Biochemist: The target is [ribosomal protein bS18]-alanine N-acetyltransferase from a Gammaproteobacteria bacterium.

Target sequence: MNIRLSSLDDISAIIAIEQATNETPWTKEQFISSMEAGHYSNVMELKKSVIGFSIFSLIVPEAHLLNIALLHEHQGKGLGRNLLEHTAFQSKTLGAKILFLEVRVSNKKAIRLYESMGFVKDAIRANYYSGKLKEDALLMSLKL

Starting binder sequence: MSIEELKEKINAVSNPEDALELDKEFREEYEENGDSDEEYLRQFLEVYRDFLRKFFKPQVVDLD

In silico complex, binder last:
Amino acid sequence: MNIRLSSLDDISAIIAIEQATNETPWTKEQFISSMEAGHYSNVMELKKSVIGFSIFSLIVPEAHLLNIALLHEHQGKGLGRNLLEHTAFQSKTLGAKILFLEVRVSNKKAIRLYESMGFVKDAIRANYYSGKLKEDALLMSLKL
Amino acid sequence: MSIEELKEKINAVSNPEDALELDKEFREEYEENGDSDEEYLRQFLEVYRDFLRKFFKPQVVDLD
Repeated sequence: MNIRLSSLDDISAIIAIEQATNETPWTKEQFISSMEAGHYSNVMELKKSVIGFSIFSLIVPEAHLLNIALLHEHQGKGLGRNLLEHTAFQSKTLGAKILFLEVRVSNKKAIRLYESMGFVKDAIRANYYSGKLKEDALLMSLKL
Repeated sequence: MSIEELKEKINAVSNPEDALELDKEFREEYEENGDSDEEYLRQFLEVYRDFLRKFFKPQVVDLD
């Protein structure tokens, strides 16, 4: 298992993961523009296959997780934790003192994972997520 | 750029591409002006957090 910075060669794999995991997926143009905007993008590889990715923005001292995903067949194995820990460590190495994220209030598994990593609950934002049903977001942060 | 000008730019965003371009402008503004004024930086980061939260809504699926 390896986690590394993304390149443009990874875009097709990232899009495939995004489309398989996100109810409202980013477009190819959004991923390319995100990299051009200066966001940090990583891929997780297993046996040279890209199985997950993370994207965060950084304006020191703050990092903001913008997207994170792992293919369903690779979930439930601690790999998501590894990907998020790598992302947090990378942001800390780059000067971040705090990492922010947002998560659907219904995503109890993700929330438990984040709490086990030391994320704390900051706030609720009403009707933050759209889609089939509108849903509140839980705002969380981790001191780095 | 003033905090009020940044807020006006946020309010003018009407599509995802404009949001990504504005994100780039936030980073360029930060790099060019540094944090020589602590109150300005505090307000800048508050506006940036609000901007990100308005336009960049991460979809965090079950990871474990």

Structural biologist: All structures and effects on binding here are computed estimates, untested by experiment.

Biochemist: The first trial makes the binder mutations K24A and R49K. True or false: they would boost predicted affinity.

Structural biologist: False; predicted affinity goes down. In helix 2, A24 still touches target A37. In helix 3, K49 stays against target H64 and F100 but loses arginine's salt bridge to E62. That could be the cost, though neither mutation is tried alone. The starting design remains the current lead.

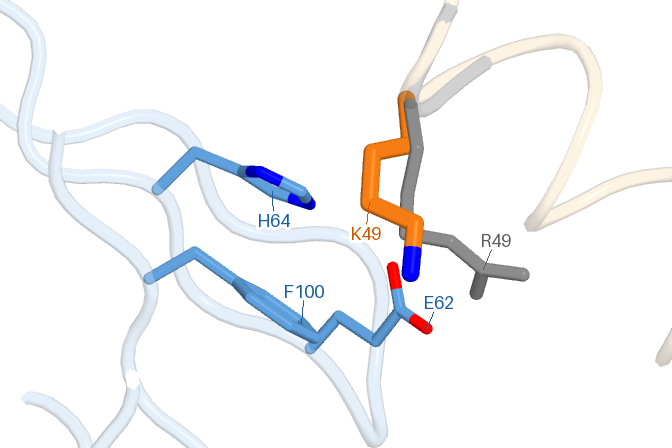
R49K beside target E62, H64 and F100, with the old side chain gray, the new one orange and target residues blue. The close-ups each come from a single predicted structure, whose polar contacts are dashed; only those that persist from model to model count as bonds in the text.

Biochemist: Do L20A and L45F together improve modelled binding?

Structural biologist: Yes, by a large predicted margin. The smaller A20 trades target Q30 and S34 for E36 and A37, keeping S33, which may let helix 2 settle closer. In helix 3, F45 retains target I59 and E62 and adds P61, a natural partner for an aromatic ring. The pair shares the credit and is carried forward.

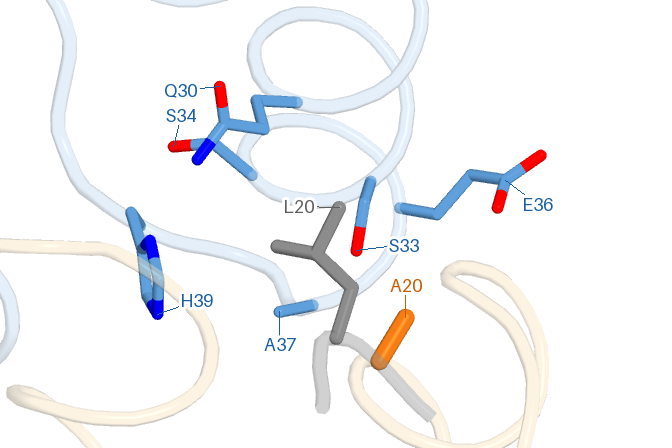
L20A with target Q30, S33, S34, E36 and A37.

Biochemist: Would you expect F45Y, F56L and L63E to loosen the binder's hold?

Structural biologist: Yes, the modelled hold loosens greatly. Y45 adds a hydrogen bond to the backbone of target V60. L56, ending helix 3, exchanges target W26, S33, S34 and H39 for L66. In the binder's tail, E63 loses target I68 and A69 and puts a charge beside the nonpolar L113. That looks costly, but any of the three could contribute.

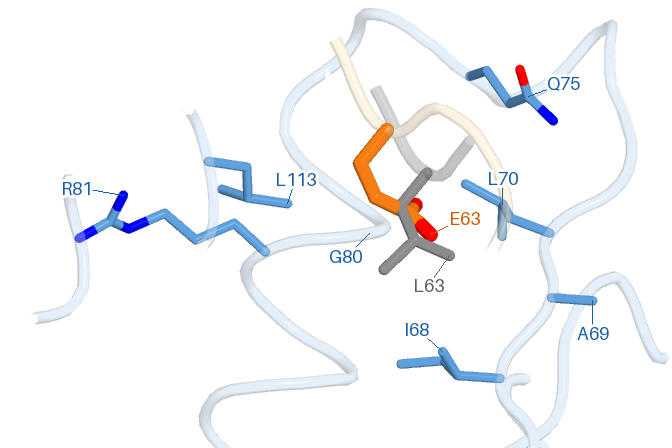
L63E with target I68, A69, G80 and L113.

Biochemist: Relative to the current lead, would L52N be expected to raise or lower binding?

Structural biologist: It is predicted to lower it. Binder L52, in helix 3, rests against target H64 and L66. Asparagine keeps the L66 contact and hydrogen-bonds to target S57 and H64. Those bonds presumably fail to repay the cost of stripping water from an amide and giving up nonpolar surface.

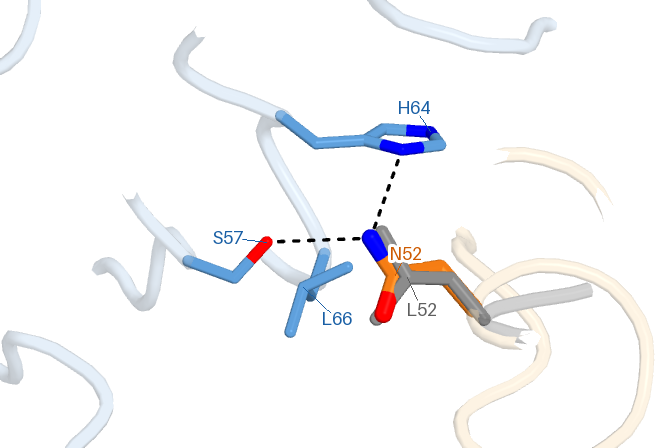
L52N with target S57, H64 and L66.

Biochemist: Is F55G likely to be harmful to predicted binding?

Structural biologist: No, it is predicted to help. Binder F55, in helix 3, only grazes target Q30, and glycine makes no lasting contact. Meanwhile binder P16 gains target E29 and Q30, and binder E17 a backbone hydrogen bond to S33, while other helix 2 contacts fade. Removing the ring may let that helix reseat. G55 joins the current lead.

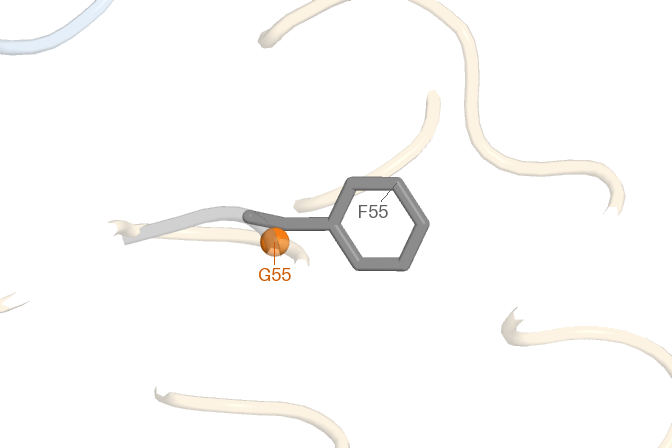
F55G, with no target residue close enough to draw.

Biochemist: True or false: R53N with L63G would raise predicted affinity.

Structural biologist: False; computed affinity falls. N53, in helix 3, hydrogen-bonds to target Y128 and escapes the like charge of R125, but forfeits the salt bridge to E102. G63 vacates the largely nonpolar pocket of target I68, A69, G80, L113 and Y114. Either loss could be responsible.

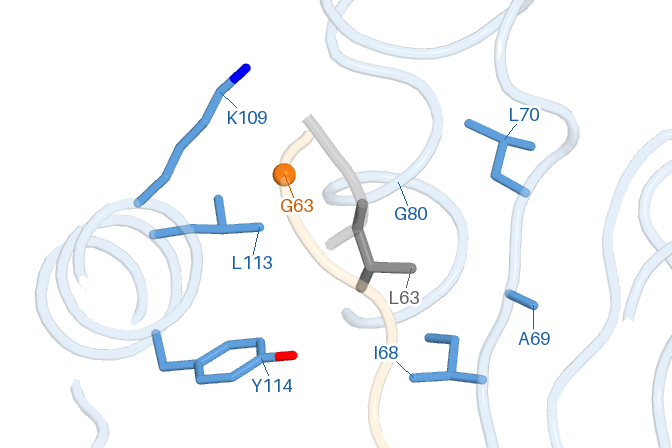
L63G with target I68, A69, G80, L113 and Y114.

Biochemist: Do F45Y, R49Y and V61I improve computed binding?

Structural biologist: No, predicted binding gets worse. Y45 hydrogen-bonds to the backbone of target I59 and V60. Y49 reaches target E102, R125 and L139 but gives up the E62 salt bridge. In the tail, I61 leaves target N22 and A69 and merely brushes I68 and Y114. The individual effects cannot be separated here.

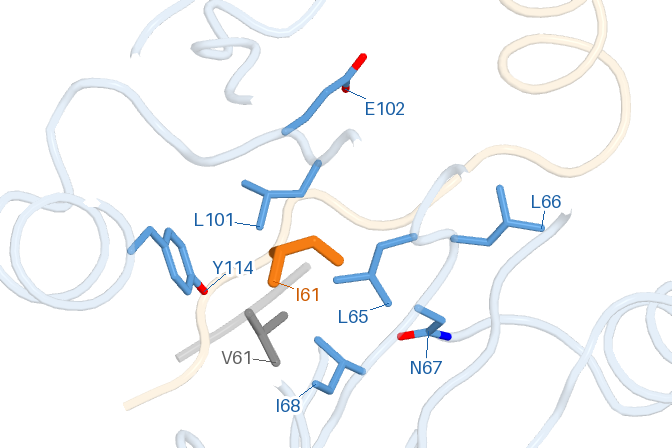
V61I with target I68, Y114 and nearby residues.

Biochemist: Would you expect F45L, which restores the starting residue, to loosen the hold?

Structural biologist: Yes, it loosens in the prediction. Leucine still meets target I59 and E62 but no longer reaches P61. This isolates position 45 and suggests that the ring's broader surface matters, so F45 stays.

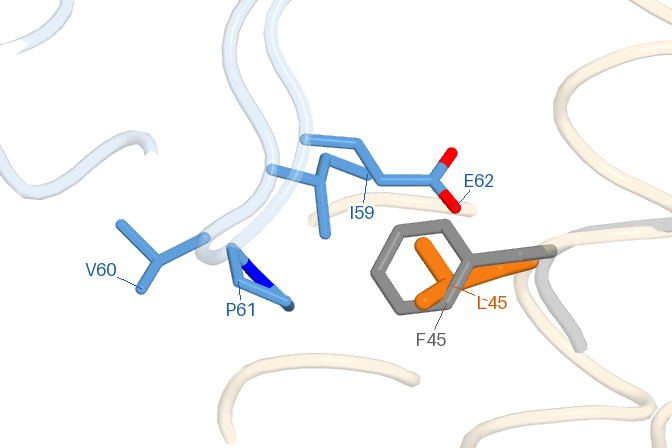
F45L with target I59, P61 and E62.

Biochemist: Is V61L predicted to raise or lower binding?

Structural biologist: Neither; predicted binding is about the same. Leucine keeps target N22, loses A69 and gains a backbone hydrogen bond to Y114. The exchange apparently balances out, and the current lead keeps V61.

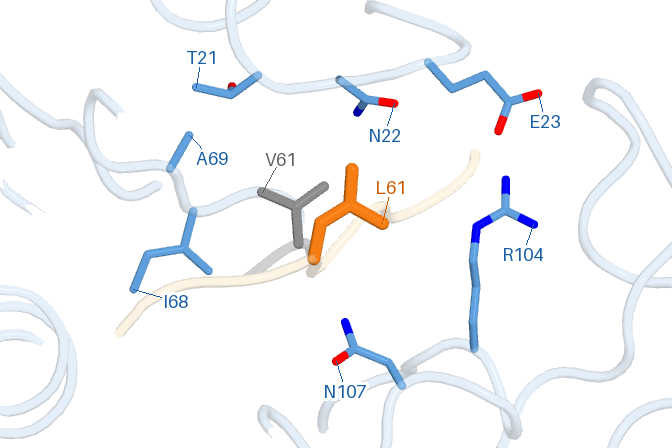
V61L with target N22, A69 and nearby residues.

Biochemist: Are F56D and Q59K likely to be harmful?

Structural biologist: Yes, the pair is predicted to hurt. D56 loses the ring's contacts with target S34 and H39, and the backbone bond to W26. In the tail, Q59 hydrogen-bonds to target E18, N22 and T24, lies against W26 and pairs backbones with L66, whereas lysine makes only glancing contacts. Lysine cannot both donate and accept hydrogen bonds as an amide does, which may be part of the cost.

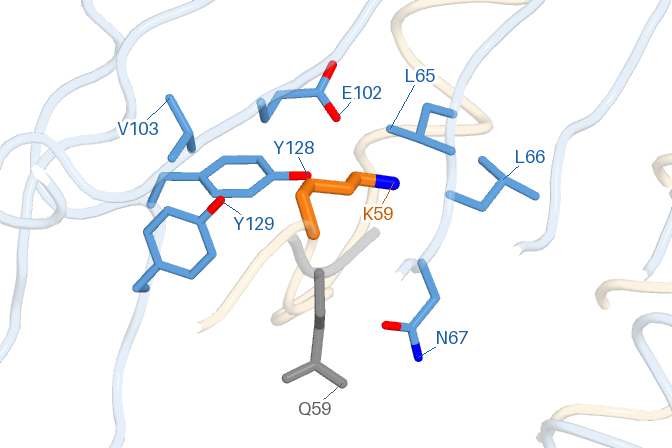
Q59K with target L66, N67, Y128 and Y129.

Biochemist: True or false: E17K, V60A and L63I would boost modelled affinity.

Structural biologist: True, predicted affinity goes up. K17, in helix 2, loses the backbone bond to target S33. In the tail, A60 gives up target L65 and I68 but keeps Y114 and forms a backbone-to-backbone hydrogen bond with E102, perhaps because a smaller side chain lets the chains approach. I63 keeps its pocket hydrophobically filled, trading target Y114 for L70. None can be credited alone, and all three enter the current lead.

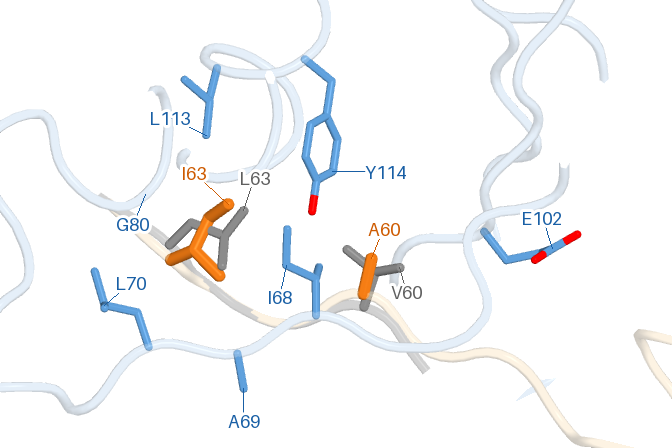
L63I and V60A with target I68, L70, E102, L113 and Y114.

Biochemist: Does F45Y by itself improve modelled binding?

Structural biologist: No, it makes predicted binding far worse. Tyrosine keeps target I59, P61 and E62 and adds hydrogen bonds to the backbone of I59 and V60, so the contacts don't explain the drop. Perhaps the hydroxyl is costly to bury. It may also have contributed to both earlier losses involving Y45.

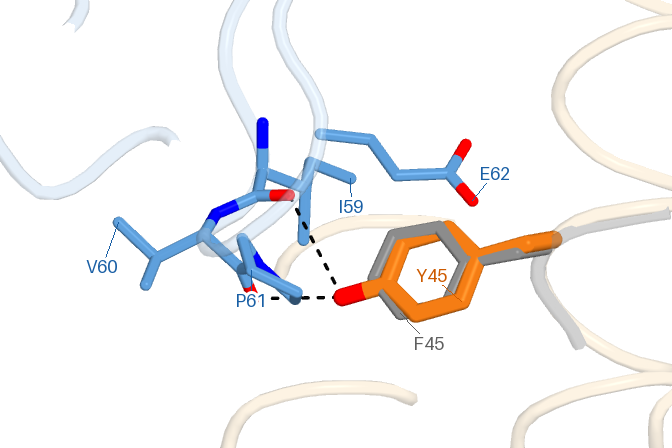
F45Y with target I59, V60, P61 and E62.

Biochemist: Would you expect G34P to loosen the hold?

Structural biologist: Yes, the computed hold weakens. Neither residue makes steady target contact from this binder loop. However, binder R27 lets go of target S57, L58 and I59 and bonds to the backbone of A37 instead. Proline's rigidity may reshape the loop and shift the preceding helix.

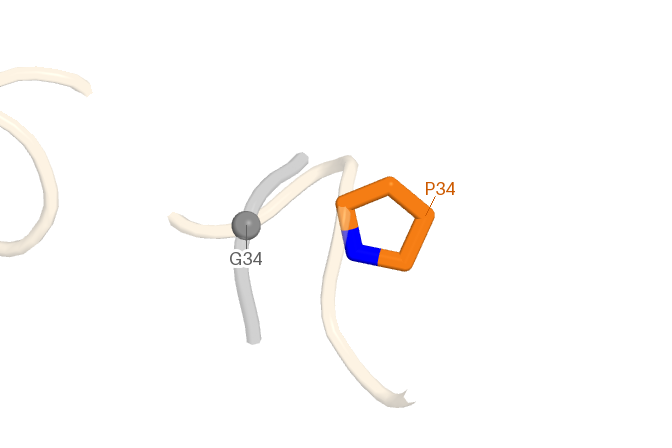
G34P, with no target residue near enough to show.

Biochemist: Would P58E be expected to raise or lower binding?

Structural biologist: Lower it sharply, according to the prediction. Binder P58, near the start of the tail, nestles against target H64, L66 and E102, with a backbone bond to Y128. Glutamate turns instead to target T24, Y129 and R104, forming a salt bridge with the last. Binder Q59 loses its bonds to target T24, and binder A60 its bond to E102. Proline probably holds the tail in position for its neighbours.

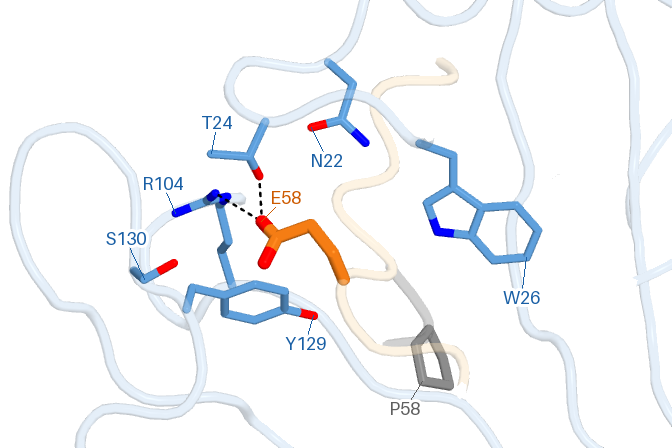
P58E, with the old binder laid onto the new pose, near target T24, R104 and Y129.

Biochemist: Are Q59T and I63Q likely to be harmful?

Structural biologist: Yes, the prediction is for weaker binding. The shorter T59 keeps the backbone pairing with target L66 and bonds to Y129, but loses E18, T24 and W26. The polar Q63 retains only target G80 from its pocket. Both changes plausibly contribute.

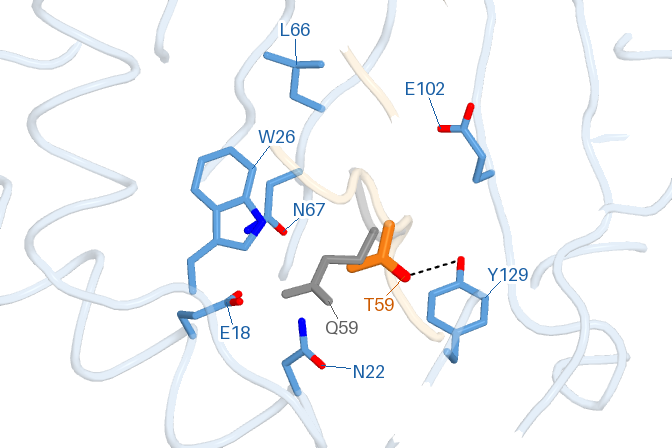
Q59T with target E18, W26, L66 and Y129.

Biochemist: True or false: D23N would raise predicted affinity.

Structural biologist: False; modelled affinity goes down. In helix 2, asparagine keeps aspartate's contact with target A37 and its hydrogen bond to H39, even adding a bond to the A37 backbone. Binder R27, though, loses its bond to target S57. The negative charge may help position that arginine, but the contacts leave the cause uncertain.

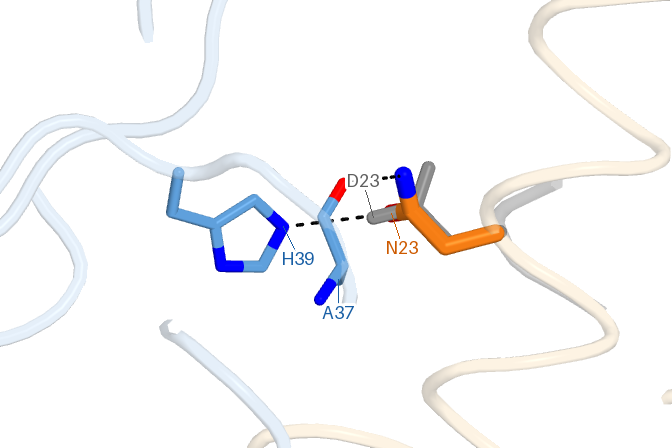
D23N with target A37 and H39.

Biochemist: Do L52N and P58T together improve computed binding?

Structural biologist: No, predicted binding is far worse. N52 again hydrogen-bonds to target S57. T58 bonds to target E102 and Y128 but loses H64. Elsewhere, binder R27 and Y48 lose their bonds to target S57, and binder Q59 its bond to E18. L52N was unfavorable alone in an earlier lead, and losing proline's constraint may add to that.

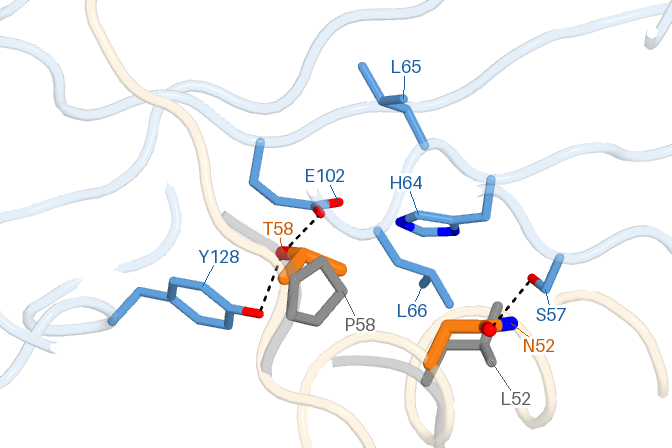
P58T and L52N with target S57, H64, L66, E102 and Y128.

Biochemist: Which design comes out best overall?

Structural biologist: The one carrying E17K, L20A, L45F, F55G, V60A and L63I. It is predicted to bind far better than the start, with a confidently modelled interface.

Final binder sequence: MSIEELKEKINAVSNPKDAAELDKEFREEYEENGDSDEEYLRQFFEVYRDFLRKGFKPQAVDID

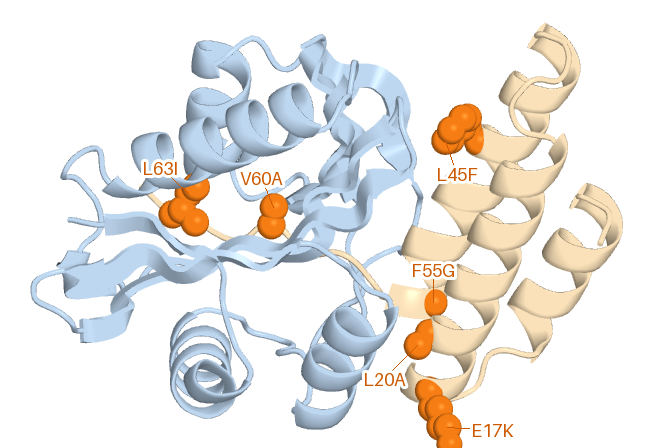
The final complex, with the target pale blue, the binder pale orange and side chains that differ from the start as orange spheres.

Biochemist: What does this target want from a binder?

Structural biologist: The predictions favor well-fitted nonpolar side chains supported by specific polar ones. Single mutations support phenylalanine at binder position 45 against target I59 and P61, leucine at 52 beside target H64, proline at 58 against target L66, and aspartate at 23 beside target H39. They also favor glycine over proline at 34 and over phenylalanine at 55, while 61 accepts valine or leucine.

The evidence from combined mutations is less certain. It favors arginines at binder positions 49 and 53 for target E62 and E102, phenylalanine at 56 by target H39, and glutamine at 59 for target E18 and T24. It also points to alanines at 20 and 60, and a branched hydrophobic residue at 63 between target I68 and L113.

The predictions argue against a hydroxyl on the ring at 45, polar replacements at 52, 58 or 63, and emptying the pocket that 63 fills. Extra hydrogen bonds or a new salt bridge repeatedly accompany weaker predicted binding here, so they are not enough reason to replace a side chain that already fits.